Side-chain replacements in an antibody Fv against Thermotoga maritima CheY

The surface that this Fv covered on CheY, the response regulator of bacterial chemotaxis, consisted mainly of one helix and the loops beside it. A phenylalanine and several methionines formed a hydrophobic patch there, with charged residues around its rim. All structures and binding outcomes below came from computation, not from experiment.

Target sequence: MGKRVLIVDDAAFMRMMLKDIITKAGYEVAGEATNGREAVEKYKELKPDIVTMDITMPEMNGIDAIKEIMKIDPNAKIIVCSAMGQQAMVIEAIKAGAKDFIVKPFQPSRVVEALNKVSK

Starting Fv: VH: QVQLVQSGAEVKKPGASVKVSCKGSGYTFTDHLLHWVRQAPGQRLEWIGEIDPKSGSTYYNQKFKGRVTLTVDISASTAYMELSSLRSEDTAVYYCARLFFDLDLGVALDVWGQGTLVTVSS VL: DVVMTQSPLSLPVTPGEPASISCRSSQSADPDYPYPGPNWYLQKPGQSPQLLIYGASNRASGVPDRFSGSGSGTDFTLKISRVEAEDVGVYYCMQRFDNHITFGQGTKVEIK

Predicted complex (target, then binder):
């Protein structure tokens, strides 16, 4: 059962919140990335079990990063992080290979549920 | 004793830039986000932005439209706020403040610097 | 964008009297969201703001028990059960939503 999580979000407060939720749920934070390009690099380096991927990042958006990670590892377990009103982007992320999604601001129970579902 | 100590008052002309420093002591500098808040004379507190000292990640209030740059020097435990293209309405006291966060206990700006007066006049 | 509206903006008091300050948020706090708030700060004359209340109702360390916070949703209140001379200053409520922080206008409490 994989418990190492890579957190990808350009906002430090969102990463801090996810780290607290993930750690309290018994998962390990493998690392952090602040953009999609860094996420792809960190995926290769850290080989995490799960990725939480923000899909609104400006440089290489999260969807492009999902596609690149899926090329590297077709079994990658990616949970999308979205804001309200981003249903079309969430659909695109799922089509790109993401396994689940969570909505900001994060509800701890929803985040833990998503983590548990993809780790099975 | 957790402290944030800021640089001294500045007088600037319109169009210039100012860089305010904020030195943290008494805690692990990289464990807390730092925020910048300003207060024009007789006005409310206004949030400028935040920086994560560990990663250098920033998030800015859109009102400042790319005029603000937040940076850190981890080795000096010091954060900096640079505001460019100064206008008279930028005259304010500028504060740095440390973010405390715990999911169960809450979120707060628990420690504040003493403030730095920036005066913009011709 | 979240707007925080305080009332009243000026509050003259006699020492020993109670005081009450309200803060209204333009967006409802969802009870399922992990952003406990709002916070209350006191800025005494010539000083930096200091934290009084976090998570709507929790007193910060060293804050006297005459200060209490309450409320939910969009409506929050700071109460001082018996105002003392040292309580003069400007009180601000503050809320964080996602990545943005918003302060209320401030309420100036002063001795009449």
């Amino acid at each position: 059962m994989g418990k190492r999580v890579l957190i990808v979000d350009d906002a430090a407060f969102m990463r801090m919140m996810l780290k607290d939720i993930i750690t309290k749920a018994g998962y390990e934070v493998a690392g952090e990335a602040t953009n999609g390009r860094e996420a792809v690099e960190k995926y290769k380096e850290l080989k995490p079990d799960i990725v939480t991927m923000d899909i609104t990042m400006p440089e290489m958006n999260g969807i492009d990063a999902i596609k690149e990670i899926m090329k590297i590892d077709p079994n990658a377990k990616i949970i999308v992080c979205s804001a309200m009103g981003q249903q079309a982007m969430v659909i695109e992320a799922i089509k790109a290979g993401a396994k689940d999604f969570i909505v900001k601001p994060f509800q701890p129970s929803r985040v833990v549920e998503a983590l548990n579902k993809v780790s099975k | 004793q957790v402290q944030l100590v800021q640089s001294g008052a500045e007088v600037k002309k319109p169009g210039a830039s100012v860089k305010v420093s904020c030195k943290g002591s008494g805690y692990t500098f990289t464990d807390h986000l730092l925020h910048w808040v300003r207060q024009a004379p007789g006005q409310r507190l206004e949030w400028i932005g935040e920086i994560d000292p560990k990663s250098g990640s920033t998030y800015y209030n859109q009102k400042f439209k790319g005029r603000v740059t937040l940076t850190v020097d981890i080795s000096a435990s010091t954060a900096y706020m640079e505001l460019s293209s100064l206008r008279s309405e930028d005259t304010a006291v500028y504060y740095c403040a440390r973010l405390f966060f715990d999911l169960d206990l809450g979120v707060a700006l628990d420690v504040w610097g003493q403030g730095t007066l920036v005066t913009v006049s011709s | 964008d979240v707007v925080m509206t305080q009332s009243p903006l000026s509050l003259p008091v006699t020492p020993g009297e109670p005081a009450s300050i309200s803060c209204r948020s333009s967006q409802s706090a969802d009870p399922d969201y992990p952003y406990p708030g709002p916070n209350w700060y006191l800025q005494k004359p010539g000083q930096s703001p200091q934290l009084l209340i976090y998570g709507a109702s929790n007193r910060a360390s060293g804050v006297p028990d005459r200060f209490s916070g309450s409320g939910s949703g969009t409506d929050f209140t700071l109460k001082i059960s018996r105002v003392e001379a040292e309580d003069v200053g400007v009180y601000y409520c503050m809320q964080r939503f996602d990545n943005h922080i918003t302060f209320g206008q401030g309420t100036k409490v002063e001795i009449k």

Binder residues are marked HC (heavy chain) or LC (light chain), and unmarked residues belong to CheY. Numbering runs sequentially along each chain, without an antibody scheme. Each variant was made from the best design so far, called the reference, and compared with it.

1. The first replacement was F to L at LC position 97, in CDR-L3, where the phenylalanine had no consistent contact with CheY. Following this change, the Fv was predicted to bind more weakly, so the starting design remained the reference. The leucine made no consistent contact either, but the heavy chain's contacts shifted. Although HC E50 gained a hydrogen bond to the F13 backbone, R15 lost its salt bridge with HC D52 and its hydrogen bond with HC S55. The ring may have supported the binding site from within the Fv.

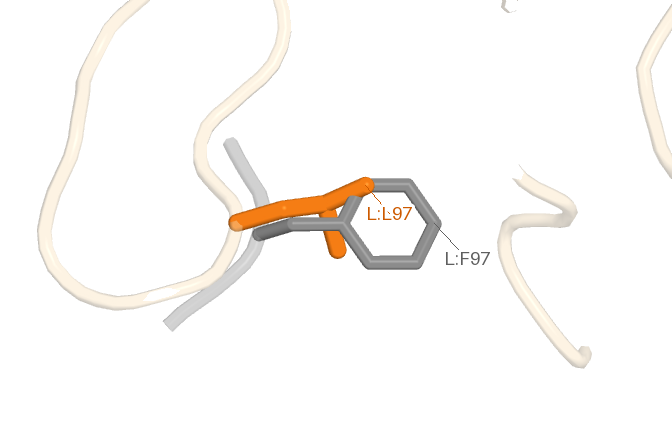
F to L at LC position 97, with the old side chain gray and the new one orange; CheY residues, blue in other close-ups, were too distant to draw. Only one of the repeated predictions is pictured each time, with dashes for its possible hydrogen bonds; only those that persist from model to model count as bonds in the text.

2. Next came F to V at HC position 101, in CDR-H3, where the ring lay against F13, M16, M17 and D20 on the helix. Predicted binding dropped, and the phenylalanine stayed. Of those partners, valine kept only M16. The short, beta-branched side chain probably could not reach across the hydrophobic patch.

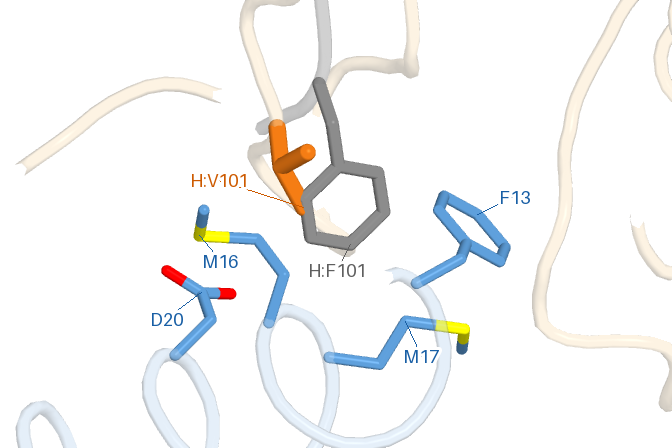
F to V at HC position 101, with CheY F13, M16, M17 and D20.

3. L to V at HC position 103, also in CDR-H3, replaced a leucine that touched D20 and I21 and made a backbone hydrogen bond to D20. Modelled in complex with CheY, this variant was seemingly a stronger binder, and it became the reference. Valine preserved those interactions and added contacts with K24 and P108. A more compact side chain may have settled better between the helix and P108.

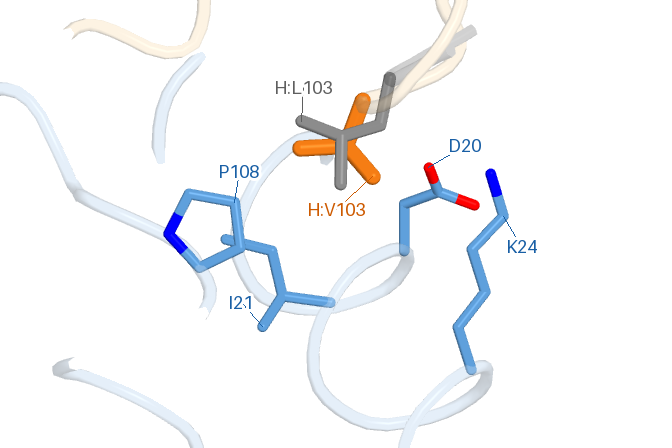
L to V at HC position 103, with CheY D20, I21, K24 and P108.

4. D to K at HC position 102 reversed the charge of a CDR-H3 aspartate that formed a salt bridge with K24 while sitting near the like-charged D20. Computed affinity decreased sharply, and the variant was set aside. The lysine only grazed D20 and K24, and HC F101 lost its contact with D20. Giving up the salt bridge and placing a positive charge near K24 probably outweighed any relief from repulsion by D20.

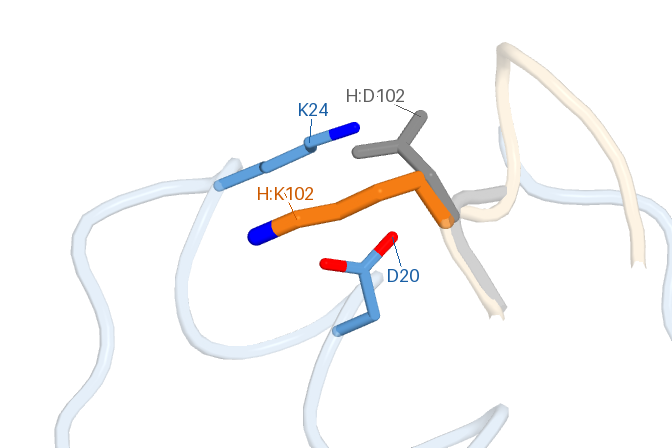
D to K at HC position 102, with CheY D20 and K24.

5. D to H at HC position 102 exchanged the same partner of K24 for a mostly neutral ring. Following this replacement, the Fv was predicted to bind far more weakly, so the aspartate was retained. The complex could not be modelled reliably enough to describe new contacts. Together with the lysine result, this suggested that the acid itself mattered.

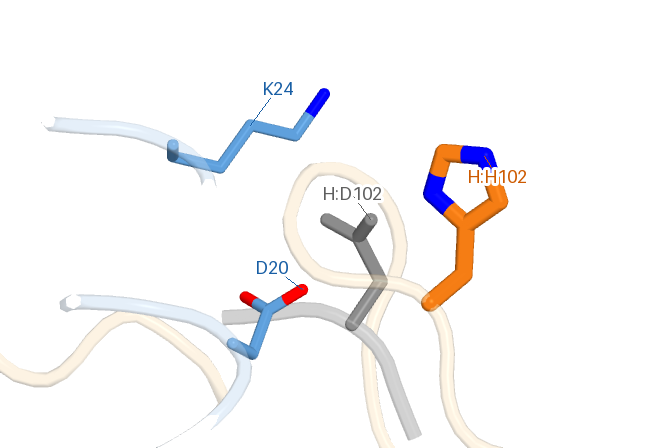
D to H at HC position 102, with CheY D20 and K24.

6. N to W at LC position 99, in CDR-L3, enlarged a residue that in the reference only brushed A11, F13 and M14. Predicted binding fell steeply, and the reference was unchanged. The tryptophan rested against A11, M14 and K104, while HC L33 lost contact with A12. Its bulk may have disturbed the seating of the Fv, although the contacts alone did not explain so large a loss.

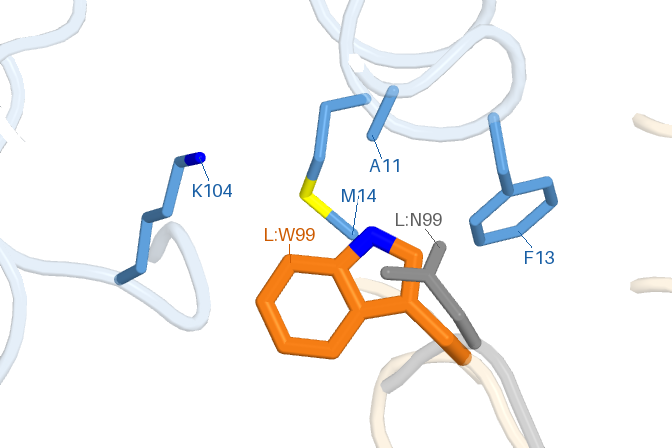
N to W at LC position 99, with CheY A11, F13, M14 and K104.

7. R to L at LC position 96, in CDR-L3, removed an arginine that leaned against F13. The modelled variant appeared to be a much weaker binder and was not kept. No dependable binding arrangement emerged, which left the structural cause unknown.

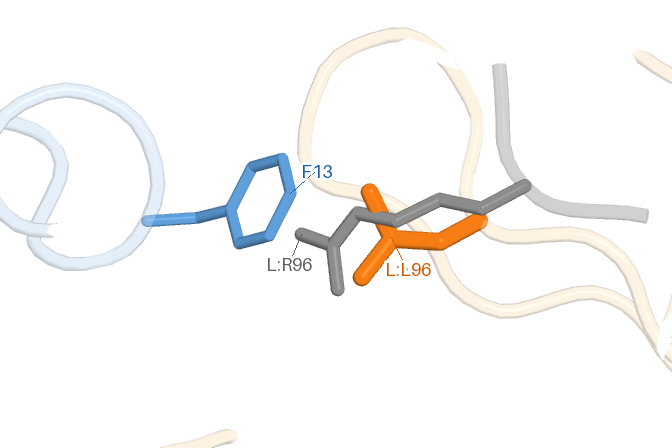
R to L at LC position 96, with CheY F13.

8. L to S at HC position 99 put a small polar residue at the base of CDR-H3, where leucine had contacted F13. Computed affinity was roughly maintained, and the reference kept its leucine. Serine had no lasting contact with CheY, and the contacts of HC L33 with A12 and HC F101 with D20 also disappeared. HC S57 gained a hydrogen bond to the D10 backbone. Either that bond compensated, or the leucine had contributed little.

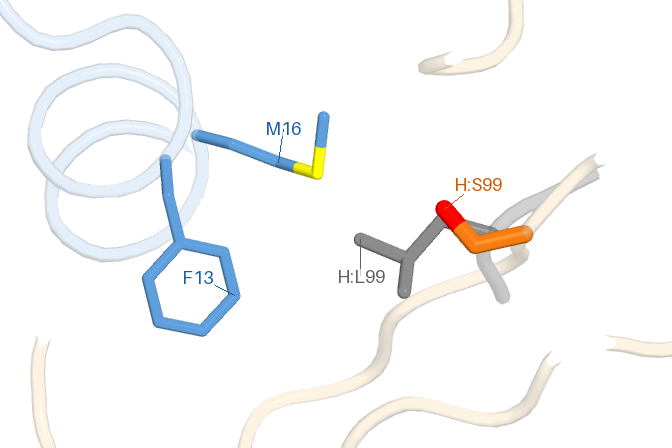
L to S at HC position 99, with CheY F13 and M16.

9. R to M at LC position 96 swapped the arginine beside F13 for a flexible, uncharged side chain. With this replacement, the Fv was predicted to bind far more weakly, and the arginine stayed. Methionine still touched F13, but HC D52 lost its packing against A12, as did HC V103 against D20. Contact with F13 was apparently not enough, and the arginine may have helped to organize the surrounding loops in this reference.

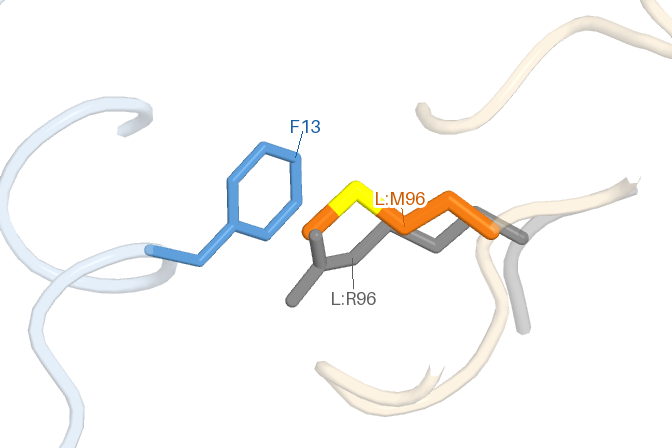
R to M at LC position 96, with CheY F13.

10. F to L at HC position 101 replaced the ring spanning F13, M16, M17 and D20 with an aliphatic side chain. In the modelled complex this variant seemed a stronger binder, and it became the reference, carrying HC V103 with it. Leucine kept all of the ring's partners, and HC V103 now reached M17 too. Leucine plausibly offered the reach that valine had lacked at this position, while fitting the helix more easily than phenylalanine.

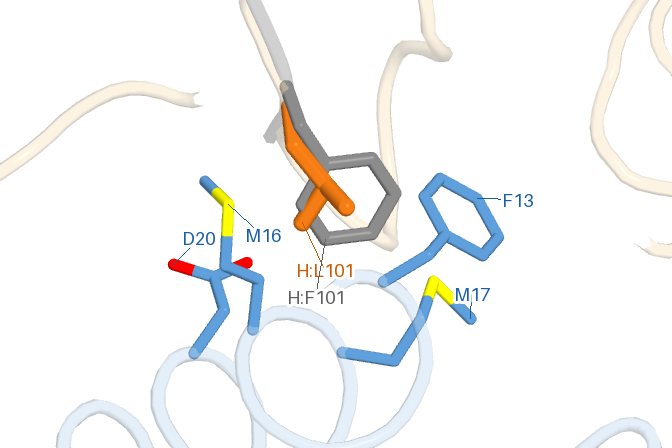
F to L at HC position 101, with CheY F13, M16, M17 and D20.

11. R to M at LC position 96 was then made in the new reference, where the arginine still lay against F13. Predicted affinity was about the same, and the replacement was not carried forward. Methionine held the F13 contact, and CDR-L1 redistributed its own: LC P34 gained F13 and M14, LC Y35 lost F13, and LC D32 took over P105 from LC Y33. The same replacement had been very costly alongside HC F101, so HC L101 apparently made the interface less dependent on the arginine.

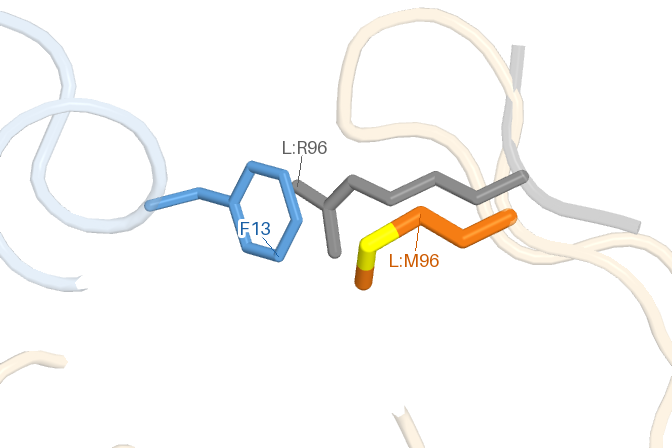
R to M at LC position 96, shown with CheY F13.

12. R to V at LC position 96 put a much shorter side chain in place of that arginine next to F13. Computed binding stayed about level, so the reference stood. Valine also touched F13, and LC N99 gained a contact with that ring as HC L33 lost one. This fitted the idea that the position had become more tolerant, although valine was not tried alongside HC F101.

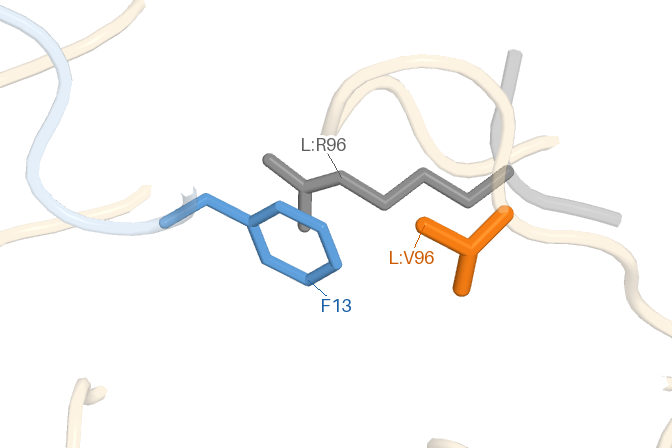
R to V at LC position 96, with CheY F13.

13. This variant combined L to E at HC position 99 with P to R at LC position 36, in CDR-L1. The leucine had touched F13, whereas the proline had no regular contact with CheY. Following both replacements, the Fv was predicted to bind more strongly, and both entered the reference. Glutamate kept the F13 contact, arginine reached P105, and LC D98 gained a contact with M14. Wider coverage of the loop beside the helix may have helped, but neither replacement was tested alone, so neither could be given the credit.

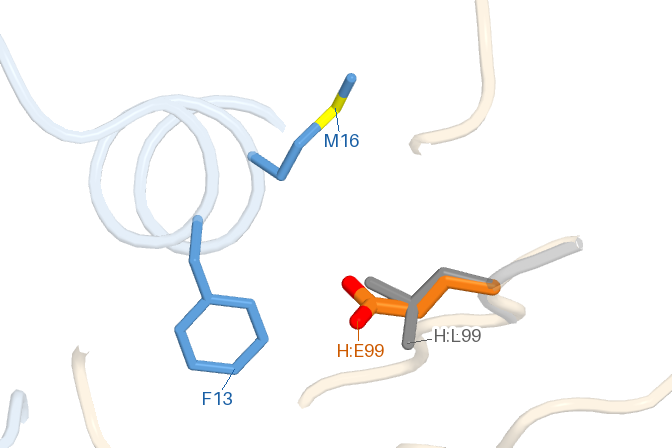
L to E at HC position 99, one of the paired replacements, with CheY F13 and M16.

14. H to K at HC position 32, in CDR-H1, changed a residue that only skimmed M16. Predicted binding rose slightly, and the lysine was carried forward. It made the same marginal contact with M16, so the contacts did not account for the gain.

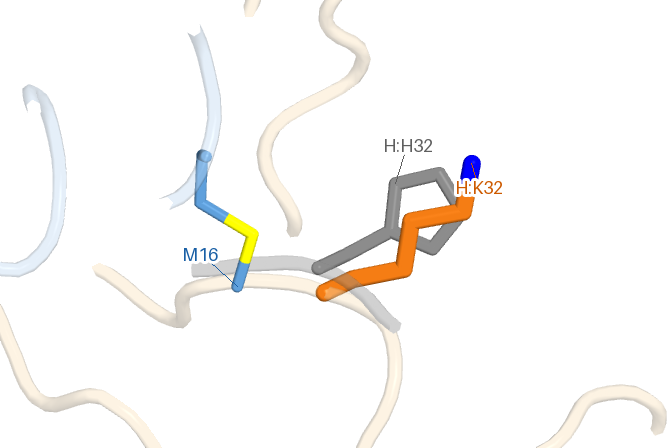
H to K at HC position 32, with CheY M16.

15. G to Y at LC position 37 added a large ring in CDR-L1, where glycine had made no persistent contact with CheY. The modelled variant seemed a slightly stronger binder and became the reference. Tyrosine did not engage the target either, and LC Y35 lost its contact with F13. Any benefit was probably indirect, perhaps from restricting a flexible loop.

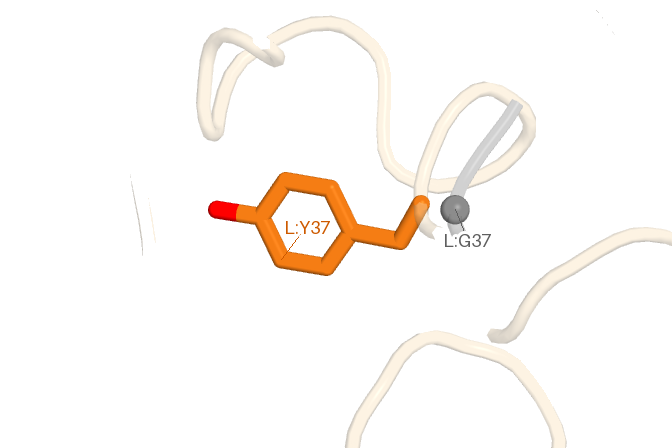
G to Y at LC position 37, with no CheY residue near enough to draw.

The best design overall was variant 15, which carried K32, E99, L101 and V103 in the HC and R36 and Y37 in the LC. It was predicted to bind far more strongly than the starting Fv, and its interface was modelled with confidence.

Final Fv: VH: QVQLVQSGAEVKKPGASVKVSCKGSGYTFTDKLLHWVRQAPGQRLEWIGEIDPKSGSTYYNQKFKGRVTLTVDISASTAYMELSSLRSEDTAVYYCAREFLDVDLGVALDVWGQGTLVTVSS VL: DVVMTQSPLSLPVTPGEPASISCRSSQSADPDYPYRYPNWYLQKPGQSPQLLIYGASNRASGVPDRFSGSGSGTDFTLKISRVEAEDVGVYYCMQRFDNHITFGQGTKVEIK

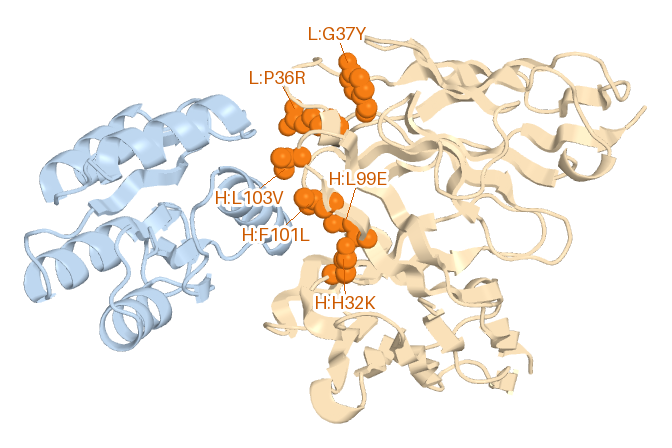
The whole final complex, with CheY pale blue, the Fv pale orange and the side chains that differ from the start as orange spheres.

Taken together, the predictions favored a binder that covered F13, M16, M17 and I21 with hydrophobic side chains of closely matched size. In CDR-H3, that meant leucine over phenylalanine or valine at HC position 101, and valine over leucine at HC position 103, where the backbone hydrogen bond to D20 persisted. HC L33 and HC V107 completed the packing around F13.

At the rim, the favored design matched CheY's charges. HC D102 and HC D104 paired with K24, HC K54 paired with E32, and HC D52, HC S55 and HC S57 held R15. CDR-L1 covered the neighboring loop, with hydrogen bonds from LC Y33 to Q107 and from LC Y35 to the F106 backbone. LC R36, against P105, was favored in combination with HC E99, while HC K32 and LC Y37 were minor refinements.

The predictions argued against giving up the acid at HC position 102, placing tryptophan at LC position 99, or trading LC F97 for leucine, even though that ring had no consistent target contact. Arginine remained the safest choice at LC position 96, where methionine and valine preserved predicted binding only in variants that already had leucine at HC position 101.